# What Does a Lysine-Rich, Partly Greasy Surface Ask of an Antibody?

How does an antibody hold a surface that is strongly basic in some places and nonpolar in others? That is the problem posed by ICEBs1 excisionase from Listeria, the target here. Its site offers positive charge at K7, R25, R37, K39 and K42, nonpolar surface at F3, V17, A29, V32 and V38, and an aromatic ring at Y21. Acidic side chains can answer the first group, but they do little for the second.

The binder is an antibody Fv, with a heavy chain (HC) and a light chain (LC). Every structure and every outcome described here is computed; none is a laboratory measurement.

Target sequence: MKFLNAKEVAGLMGISVSGAYDIIRKLNAELVQKGYRVKSGKVNELYFKKVYGFTDLGEEEHHELRANA

Starting binder: VH: EVQLVESGPALVKPTQTLTLTCSFSGFSLSTGYAAISWIRQPPGKALEWLALIDILGDPDYITYSSSLKTRLTISKDTSKSQVVLTMTNMDPVDTATYYCARKLIDPDDDNDYLDLWGRGTLVTVSS VL: QPVLTQPPSASGTPGQRVTISCSGSSSNIGANSVSWYQQVPGTAPKLLIYGNNNRPSGVPDRFSGSKSATSASLAISGLQSEDEADYYCAAEDDDYNDEVVFGGGTKLTVL

Folding the sequences together gives this model.
Amino acid sequence: MKFLNAKEVAGLMGISVSGAYDIIRKLNAELVQKGYRVKSGKVNELYFKKVYGFTDLGEEEHHELRANA
Amino acid sequence: EVQLVESGPALVKPTQTLTLTCSFSGFSLSTGYAAISWIRQPPGKALEWLALIDILGDPDYITYSSSLKTRLTISKDTSKSQVVLTMTNMDPVDTATYYCARKLIDPDDDNDYLDLWGRGTLVTVSS
Amino acid sequence: QPVLTQPPSASGTPGQRVTISCSGSSSNIGANSVSWYQQVPGTAPKLLIYGNNNRPSGVPDRFSGSKSATSASLAISGLQSEDEADYYCAAEDDDYNDEVVFGGGTKLTVL
């Protein structure tokens, strides 16, 4: 499983690190509500890329998400 | 200067609810990630992590120790620069020094750590 | 029981190098970075090492950390009497959200 840190999100979105943390908080709230595990201050790369349209064609995005135990 | 100070009762009776306050000051809140964690240490024993709240976020991000989550509630009051931890149904085994600590996350990496600790407050639960 | 395993004690004489081991599992040390905390008796813990091997400002370079697989190690070179303290390793555990697991602590005695 791979997580993006705030600088990686900021770079992909062209925004500040503070703005990246706001996105991370929002996406992690969505993932927790869906029953997935999260890490504070970081976001699952596949979920982020799916939501913001960075998905590369031919990648296997969905098997990288983890559910809460 | 950056400071964390714990406050709360020194003595609690069994079954009572413990309320602890972490007062924080001197943080730069303009960038980065900052959360407050609570950690306890029974006398002569190891550190045990209890809970975390993201003090910069909206909505709040809160997590609890999996073993203690039914007894714990954490909240923040940003106007007072305080985080409050409540622990229900106290028992003599809960006698410990309770610390609040700041969690930082390195925006460049997966590194996260408790970079600043309060001095701790001893809570004794009478037998 | 602490989740991470440390020796309960270690000792050395001034000037020596000592190491403190920390053993975990694939879900904690194996997946996440390790931090180390120093606790002088009667005081709060203080961050000593983060990110496996980084020193925060103000920590002498005689403190170093390393990680291999599911184990971590703290090394203290040029041992000084002021290094007498308890040392705790820590890591997040991926089986939980942001839960930190600690070692049982190692009491270092400077002879």

Numbering runs sequentially along each chain, not by an antibody scheme. Binder residues carry HC or LC; the others belong to the target. Each round tests one substitution against the reference, the best design so far.

## Round 1: HC Y61L

Does the Y61L variant, changed in CDR-H2, bind the target more tightly than the reference does?

Prediction: No, just as tightly, so the reference stays. HC Y61 packs on V38 and S40. Leucine turns to R25 and N28 instead, and nearby HC L56 also gains packing on R25. Leucine is smaller and has no ring, but it is still a sizeable nonpolar side chain, which may be why one set of contacts can stand in for the other.

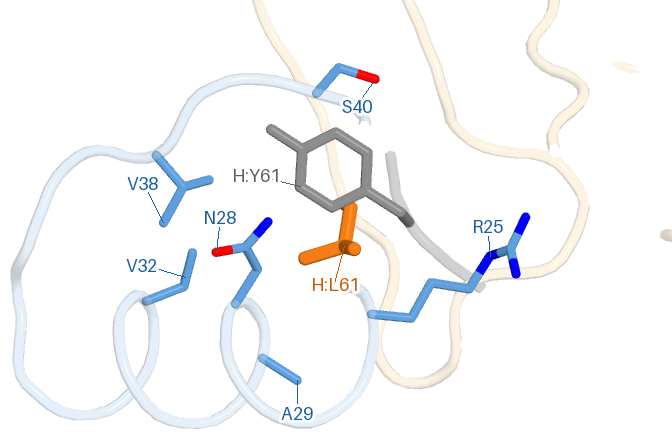
Close-up of HC Y61L, old side chain gray and new one orange, with target residues including R25, N28, V38 and S40 in blue. Throughout, dashed lines are the polar contacts of just the one model drawn; the text counts only contacts that most of the models share.

## Round 2: LC D94E

Would D94E, in CDR-L3, strengthen how the binder grips the target?

Prediction: No, it weakens the grip, and the reference is unchanged. In the reference, LC D94 forms a salt bridge with K39, while its backbone hydrogen-bonds to R37. The model cannot place the glutamate variant reliably, so its new contacts are unknown. Since the charge is the same, the extra length of glutamate is the likelier culprit.

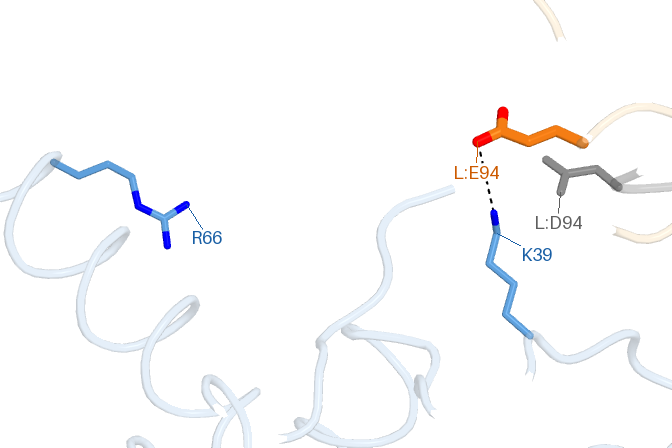
Close-up of LC D94E with target residues K39 and R66 drawn.

## Round 3: HC Y61G

If HC Y61 became glycine, would you call the result a stronger or weaker binder?

Prediction: Weaker, and the reference stays. The tyrosine's packing on V38 and S40 has no replacement, because glycine has no side chain to offer. The variant's own pose is too uncertain to read. Beside the even result for leucine, this suggests that the position needs bulk more than it needs tyrosine in particular.

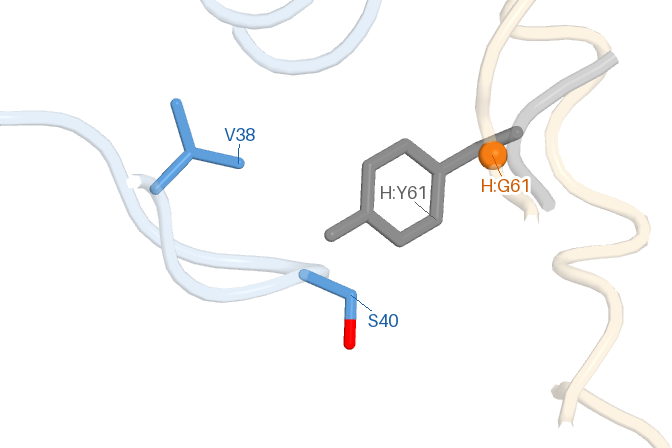
Close-up of HC Y61G, laid onto the earlier design's pose, with target residues V38 and S40 drawn.

## Round 4: HC S30E

Does S30E, in CDR-H1, favour or disfavour binding to the target?

Prediction: It does neither, and the reference is kept. HC S30 makes no lasting contact with the target, and neither does the glutamate that replaces it. An added negative charge might be expected to help near a basic surface, but without a steady partner it probably has little to act on.

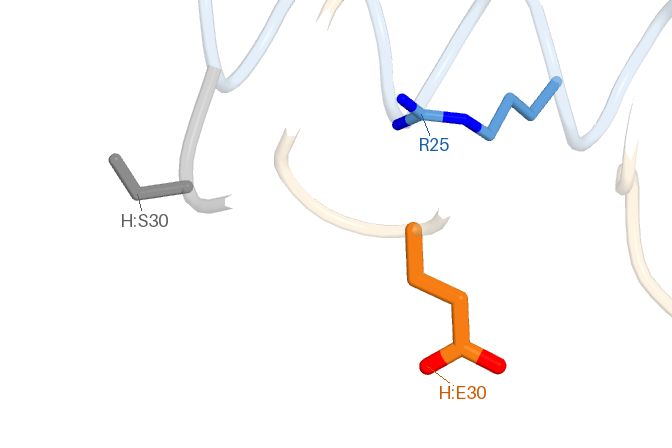
Close-up of HC S30E, the old binder laid onto the new pose, with target residue R25 drawn.

## Round 5: HC D54R

Does the D54R variant, in CDR-H2, hold the target more tightly than the reference?

Prediction: No, less tightly; the reference stands. HC D54 packs on R25 and forms a salt bridge with it. Arginine reverses the charge, setting positive against positive, and repulsion is a plausible reason for the loss. The model finds no dependable pose for this variant, so the repulsion is inferred, not seen.

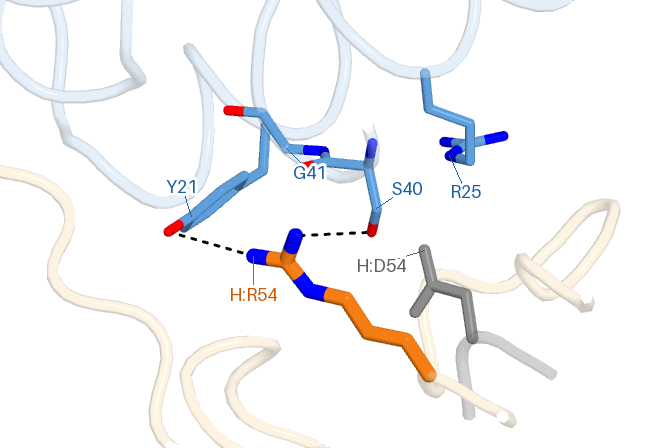
Close-up of HC D54R with target residues Y21, R25, S40 and G41 drawn.

## Round 6: HC D109Q

Would D109Q, in CDR-H3, strengthen the binder's hold?

Prediction: Yes, it strengthens binding, and D109Q joins the reference. The local change is small: HC D109 makes only slight contact with N5, and glutamine adds an equally slight touch on K42. Elsewhere, HC I105 gains packing on G41, while HC Y61 and LC D98 both lose packing on S40, and LC D98 also loses a hydrogen bond to that residue's backbone. With more contacts lost than gained, the contacts do not explain the improvement.

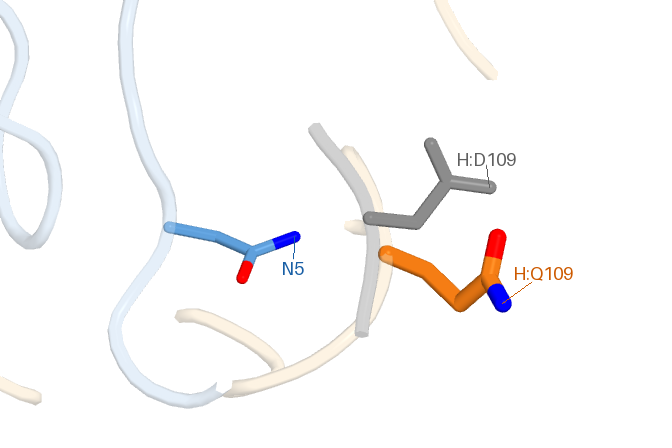
Close-up of HC D109Q with target residue N5 drawn.

## Round 7: HC T31V

If T31V were made in CDR-H1, would the binder be stronger or weaker?

Prediction: Weaker, so the reference remains as it is. Both the threonine and the valine only graze Y21, and HC Y61 even regains packing on S40. Valine is close to threonine in size but lacks its hydroxyl group. Nothing in the listed contacts shows why that should matter, and the cause stays open.

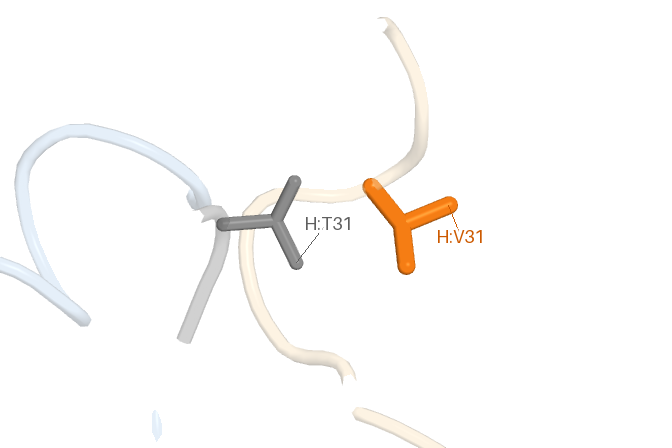
Close-up of HC T31V, the old binder laid onto the new pose, with no target residue near enough to be drawn.

## Round 8: HC L56N

Does L56N, in CDR-H2, favour or disfavour binding?

Prediction: It disfavours binding, by a large margin, and is not carried forward. HC L56 packs on R25, N28 and A29 along a target helix. Asparagine is polar and offers less nonpolar surface, so it is probably a poor substitute there. The variant has no reliable pose, which leaves its actual contacts unknown.

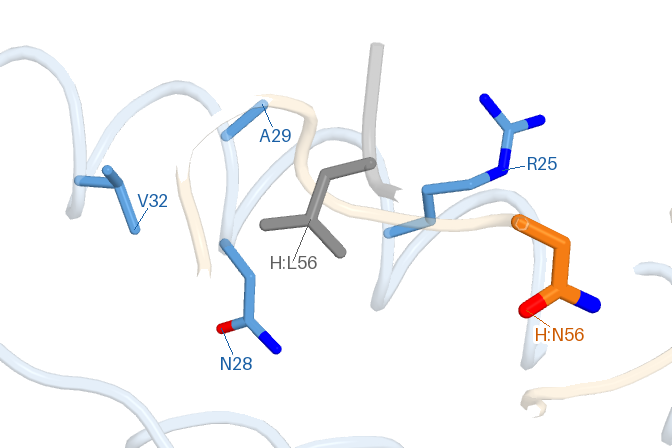
Close-up of HC L56N, laid onto the earlier design's pose, with target residues R25, N28, A29 and V32 drawn.

## Round 9: HC Y33R

Does the Y33R variant, in CDR-H1, bind more tightly than the reference?

Prediction: Yes, more tightly, and Y33R is carried forward alongside D109Q. HC Y33 packs on Y21. Arginine keeps that packing and adds a hydrogen bond to S18, at the cost of HC D110's packing on K42. A long, polar side chain that can serve both neighbours is a reasonable explanation for the gain.

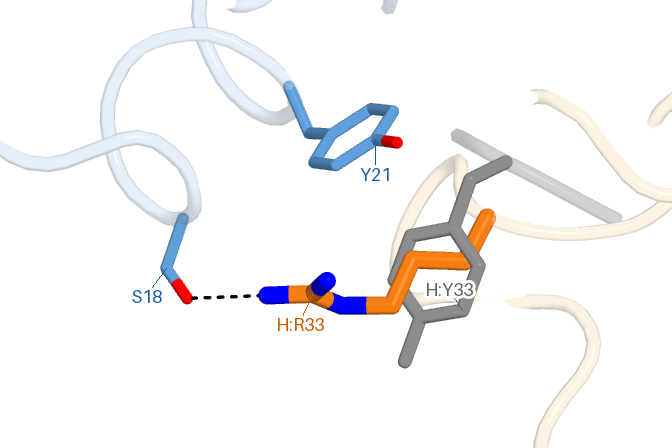
Close-up of HC Y33R with target residues S18 and Y21 drawn.

## Round 10: HC P107N

Would P107N, in CDR-H3, improve the grip?

Prediction: No, it weakens the grip, and the reference holds. HC P107 packs on V17 and Y21 and shares backbone hydrogen bonds with A6 and K7. With asparagine those bonds disappear and the packing thins to light contact. Salt bridges from HC D108 to K7 and from HC D112 to K42 go too, while HC Y61 gains packing on R37. Asparagine is more polar than proline, which probably suits V17 less well.

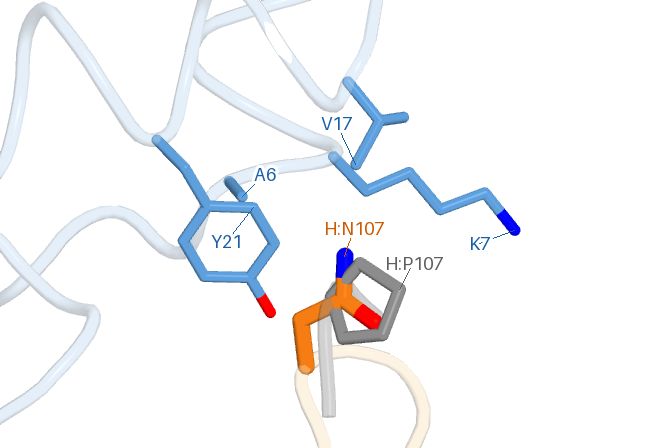
Close-up of HC P107N with target residues A6, K7, V17 and Y21 drawn.

## Round 11: HC D106F

If HC D106, in CDR-H3, became phenylalanine, would the binder be stronger or weaker?

Prediction: Weaker, and the reference stays. HC D106 lightly touches Y21 and K42, whereas phenylalanine packs on V17 and S18. HC Q109 gains packing on K7, and LC N97 a hydrogen bond to R37. Against this, HC P107 loses its backbone bonding with K7, HC S30 its backbone bond to R25, and HC I105 its packing on G41. The new ring's bulk may disturb these neighbours.

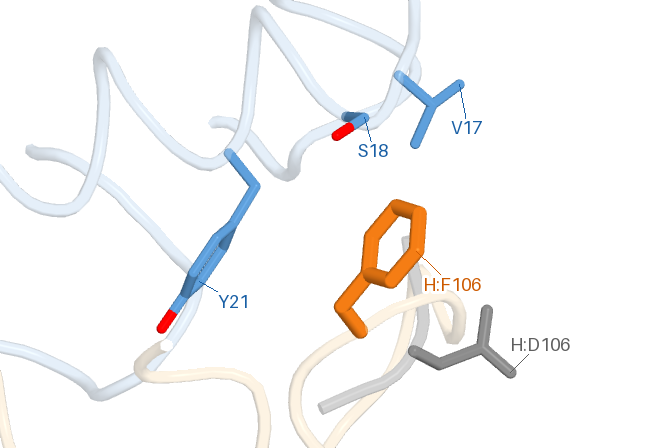
Close-up of HC D106F, the old binder laid onto the new pose, with target residues V17, S18 and Y21 drawn.

## Round 12: HC G32N

Does G32N, in CDR-H1, favour or disfavour binding?

Prediction: It disfavours binding strongly, and the reference is unchanged. HC G32 lies close to Y21 and R25 but touches them only lightly. Asparagine puts a side chain where there was none, so crowding is a plausible cause. Without a trustworthy pose, it cannot be confirmed.

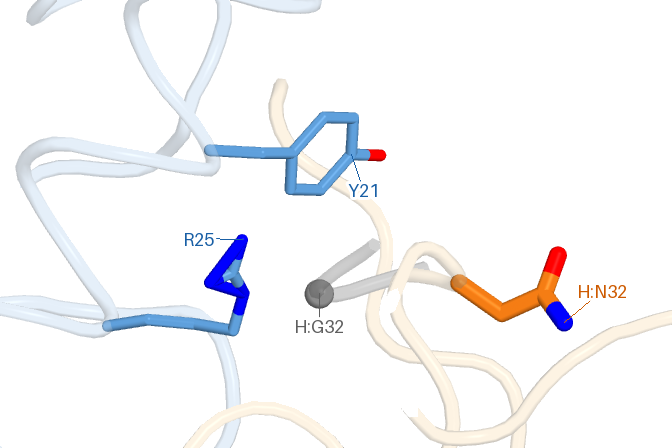
Close-up of HC G32N, laid onto the earlier design's pose, with target residues Y21 and R25 drawn.

## Round 13: LC D98Y

Does the D98Y variant, in CDR-L3, bind more tightly than the reference?

Prediction: Yes, far more tightly, and D98Y enters the reference. LC D98 makes only slight contact with V38, K39 and S40. Tyrosine packs on F3, V38 and K39, and HC D110 gains a backbone hydrogen bond to K39, while HC D108 loses packing on K7. A large aromatic side chain suits nonpolar F3 and V38 better than a small charged one, which likely outweighs giving up an acid near K39.

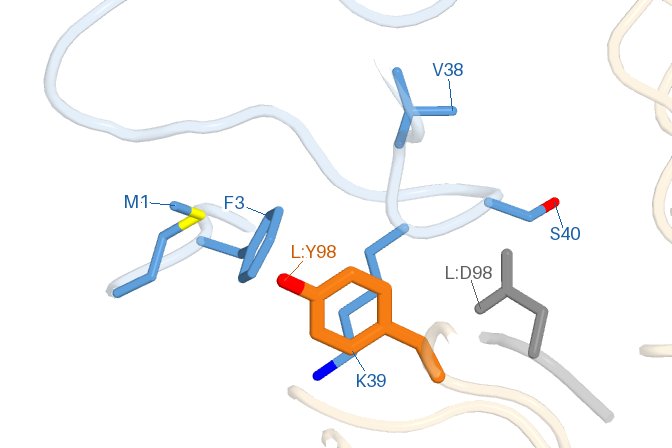
Close-up of LC D98Y with target residues M1, F3, V38, K39 and S40 drawn.

## Round 14: HC K103S

Would K103S, in CDR-H3, strengthen the interface?

Prediction: No, it weakens the grip severely, and the reference stays. HC K103 only brushes S40, too little contact to account for so large a loss. Serine is shorter and uncharged, but the model gives no dependable pose to show what follows from that. The reason remains unknown.

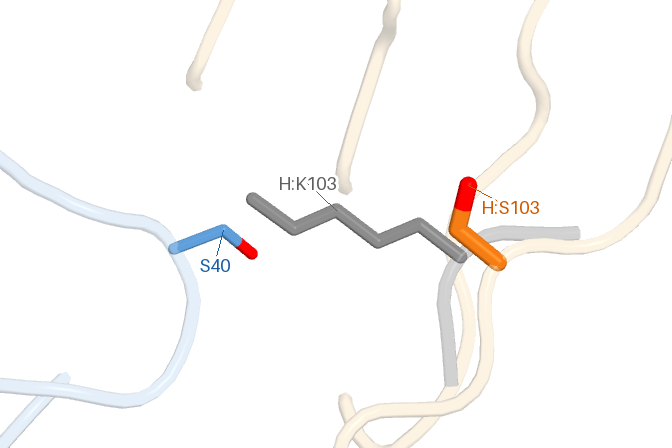
Close-up of HC K103S with target residue S40 drawn.

## Round 15: LC Y98Q

If LC Y98 became glutamine, would the result be a stronger or weaker binder?

Prediction: Weaker, by a wide margin, so tyrosine stays. Glutamine keeps the packing on K39 but loses F3 and V38. HC Q109 also loses its backbone hydrogen bond to N5. HC P107 gains backbone bonding with A6, and HC D108 packing on K7, yet these do not compensate. Glutamine has no aromatic ring and is more polar, a likely handicap beside F3 and V38.

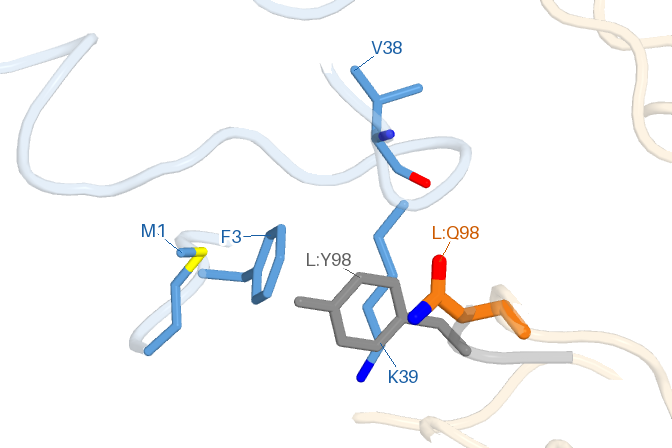
Close-up of LC Y98Q with target residues M1, F3, V38 and K39 drawn.

## Round 16: HC D106Y

Does D106Y, in CDR-H3, favour or disfavour binding?

Prediction: It does neither, and the reference is kept. The backbone at HC 106 hydrogen-bonds to K42 with either residue, so this contact does not depend on the side chain. Elsewhere, HC L56 gains a backbone bond to R25, HC P107 backbone bonding with A6, and HC D108 packing on K7, though HC D108 loses its salt bridge with K7. These shifts may roughly cancel.

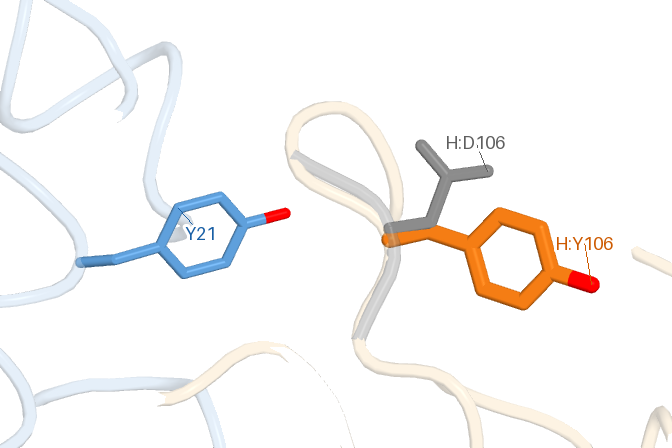
Close-up of HC D106Y with target residue Y21 drawn.

## Which design stands at the end?

The final reference carries three substitutions: HC Y33R, HC D109Q and LC D98Y. It is predicted to bind far more strongly than the starting design, and its modelled interface is confident.

Final binder: VH: EVQLVESGPALVKPTQTLTLTCSFSGFSLSTGRAAISWIRQPPGKALEWLALIDILGDPDYITYSSSLKTRLTISKDTSKSQVVLTMTNMDPVDTATYYCARKLIDPDQDNDYLDLWGRGTLVTVSS VL: QPVLTQPPSASGTPGQRVTISCSGSSSNIGANSVSWYQQVPGTAPKLLIYGNNNRPSGVPDRFSGSKSATSASLAISGLQSEDEADYYCAAEDDDYNYEVVFGGGTKLTVL

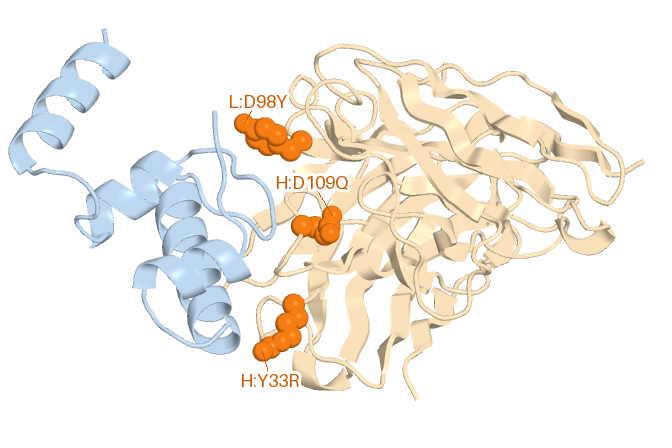
The whole final complex, with the target pale blue, the binder pale orange and the side chains that differ from the start shown as orange spheres.

## What does this target want from a binder?

On the light chain, the predictions favor a large aromatic side chain at position 98, where tyrosine covers F3, V38 and K39. Glutamine reaches only K39 and fares far worse.

In CDR-H2, they favor nonpolar leucine at HC 56, against R25, N28 and A29, and a side chain with bulk at HC 61, where tyrosine and leucine rank alike but glycine falls behind. An acid suits HC 54: it pairs with R25 at the start and with S40 at the end, while arginine does worse.

In CDR-H1, arginine at HC 33 reaches both S18 and Y21, and glycine at HC 32 is best left alone.

In CDR-H3, proline at HC 107 supports packing on V17 and Y21 along with backbone bonding to the target. HC D108 and HC D112 supply acids for K7 and K42. HC 106 is less clear: phenylalanine ranks worse and tyrosine even, but against different references. Glutamine at HC 109 and lysine at HC 103 are favored for reasons the contacts do not reveal.

What should be avoided? The predictions speak against positive charge facing R25, polar replacements where the binder covers nonpolar surface, and added bulk at HC 32. Nor is negative charge good everywhere: HC D110 ends up close to E8, a like charge, even as its backbone bonds to K39. Acids belong beside the lysines and arginines, and nonpolar or aromatic groups beside F3, V17 and V38.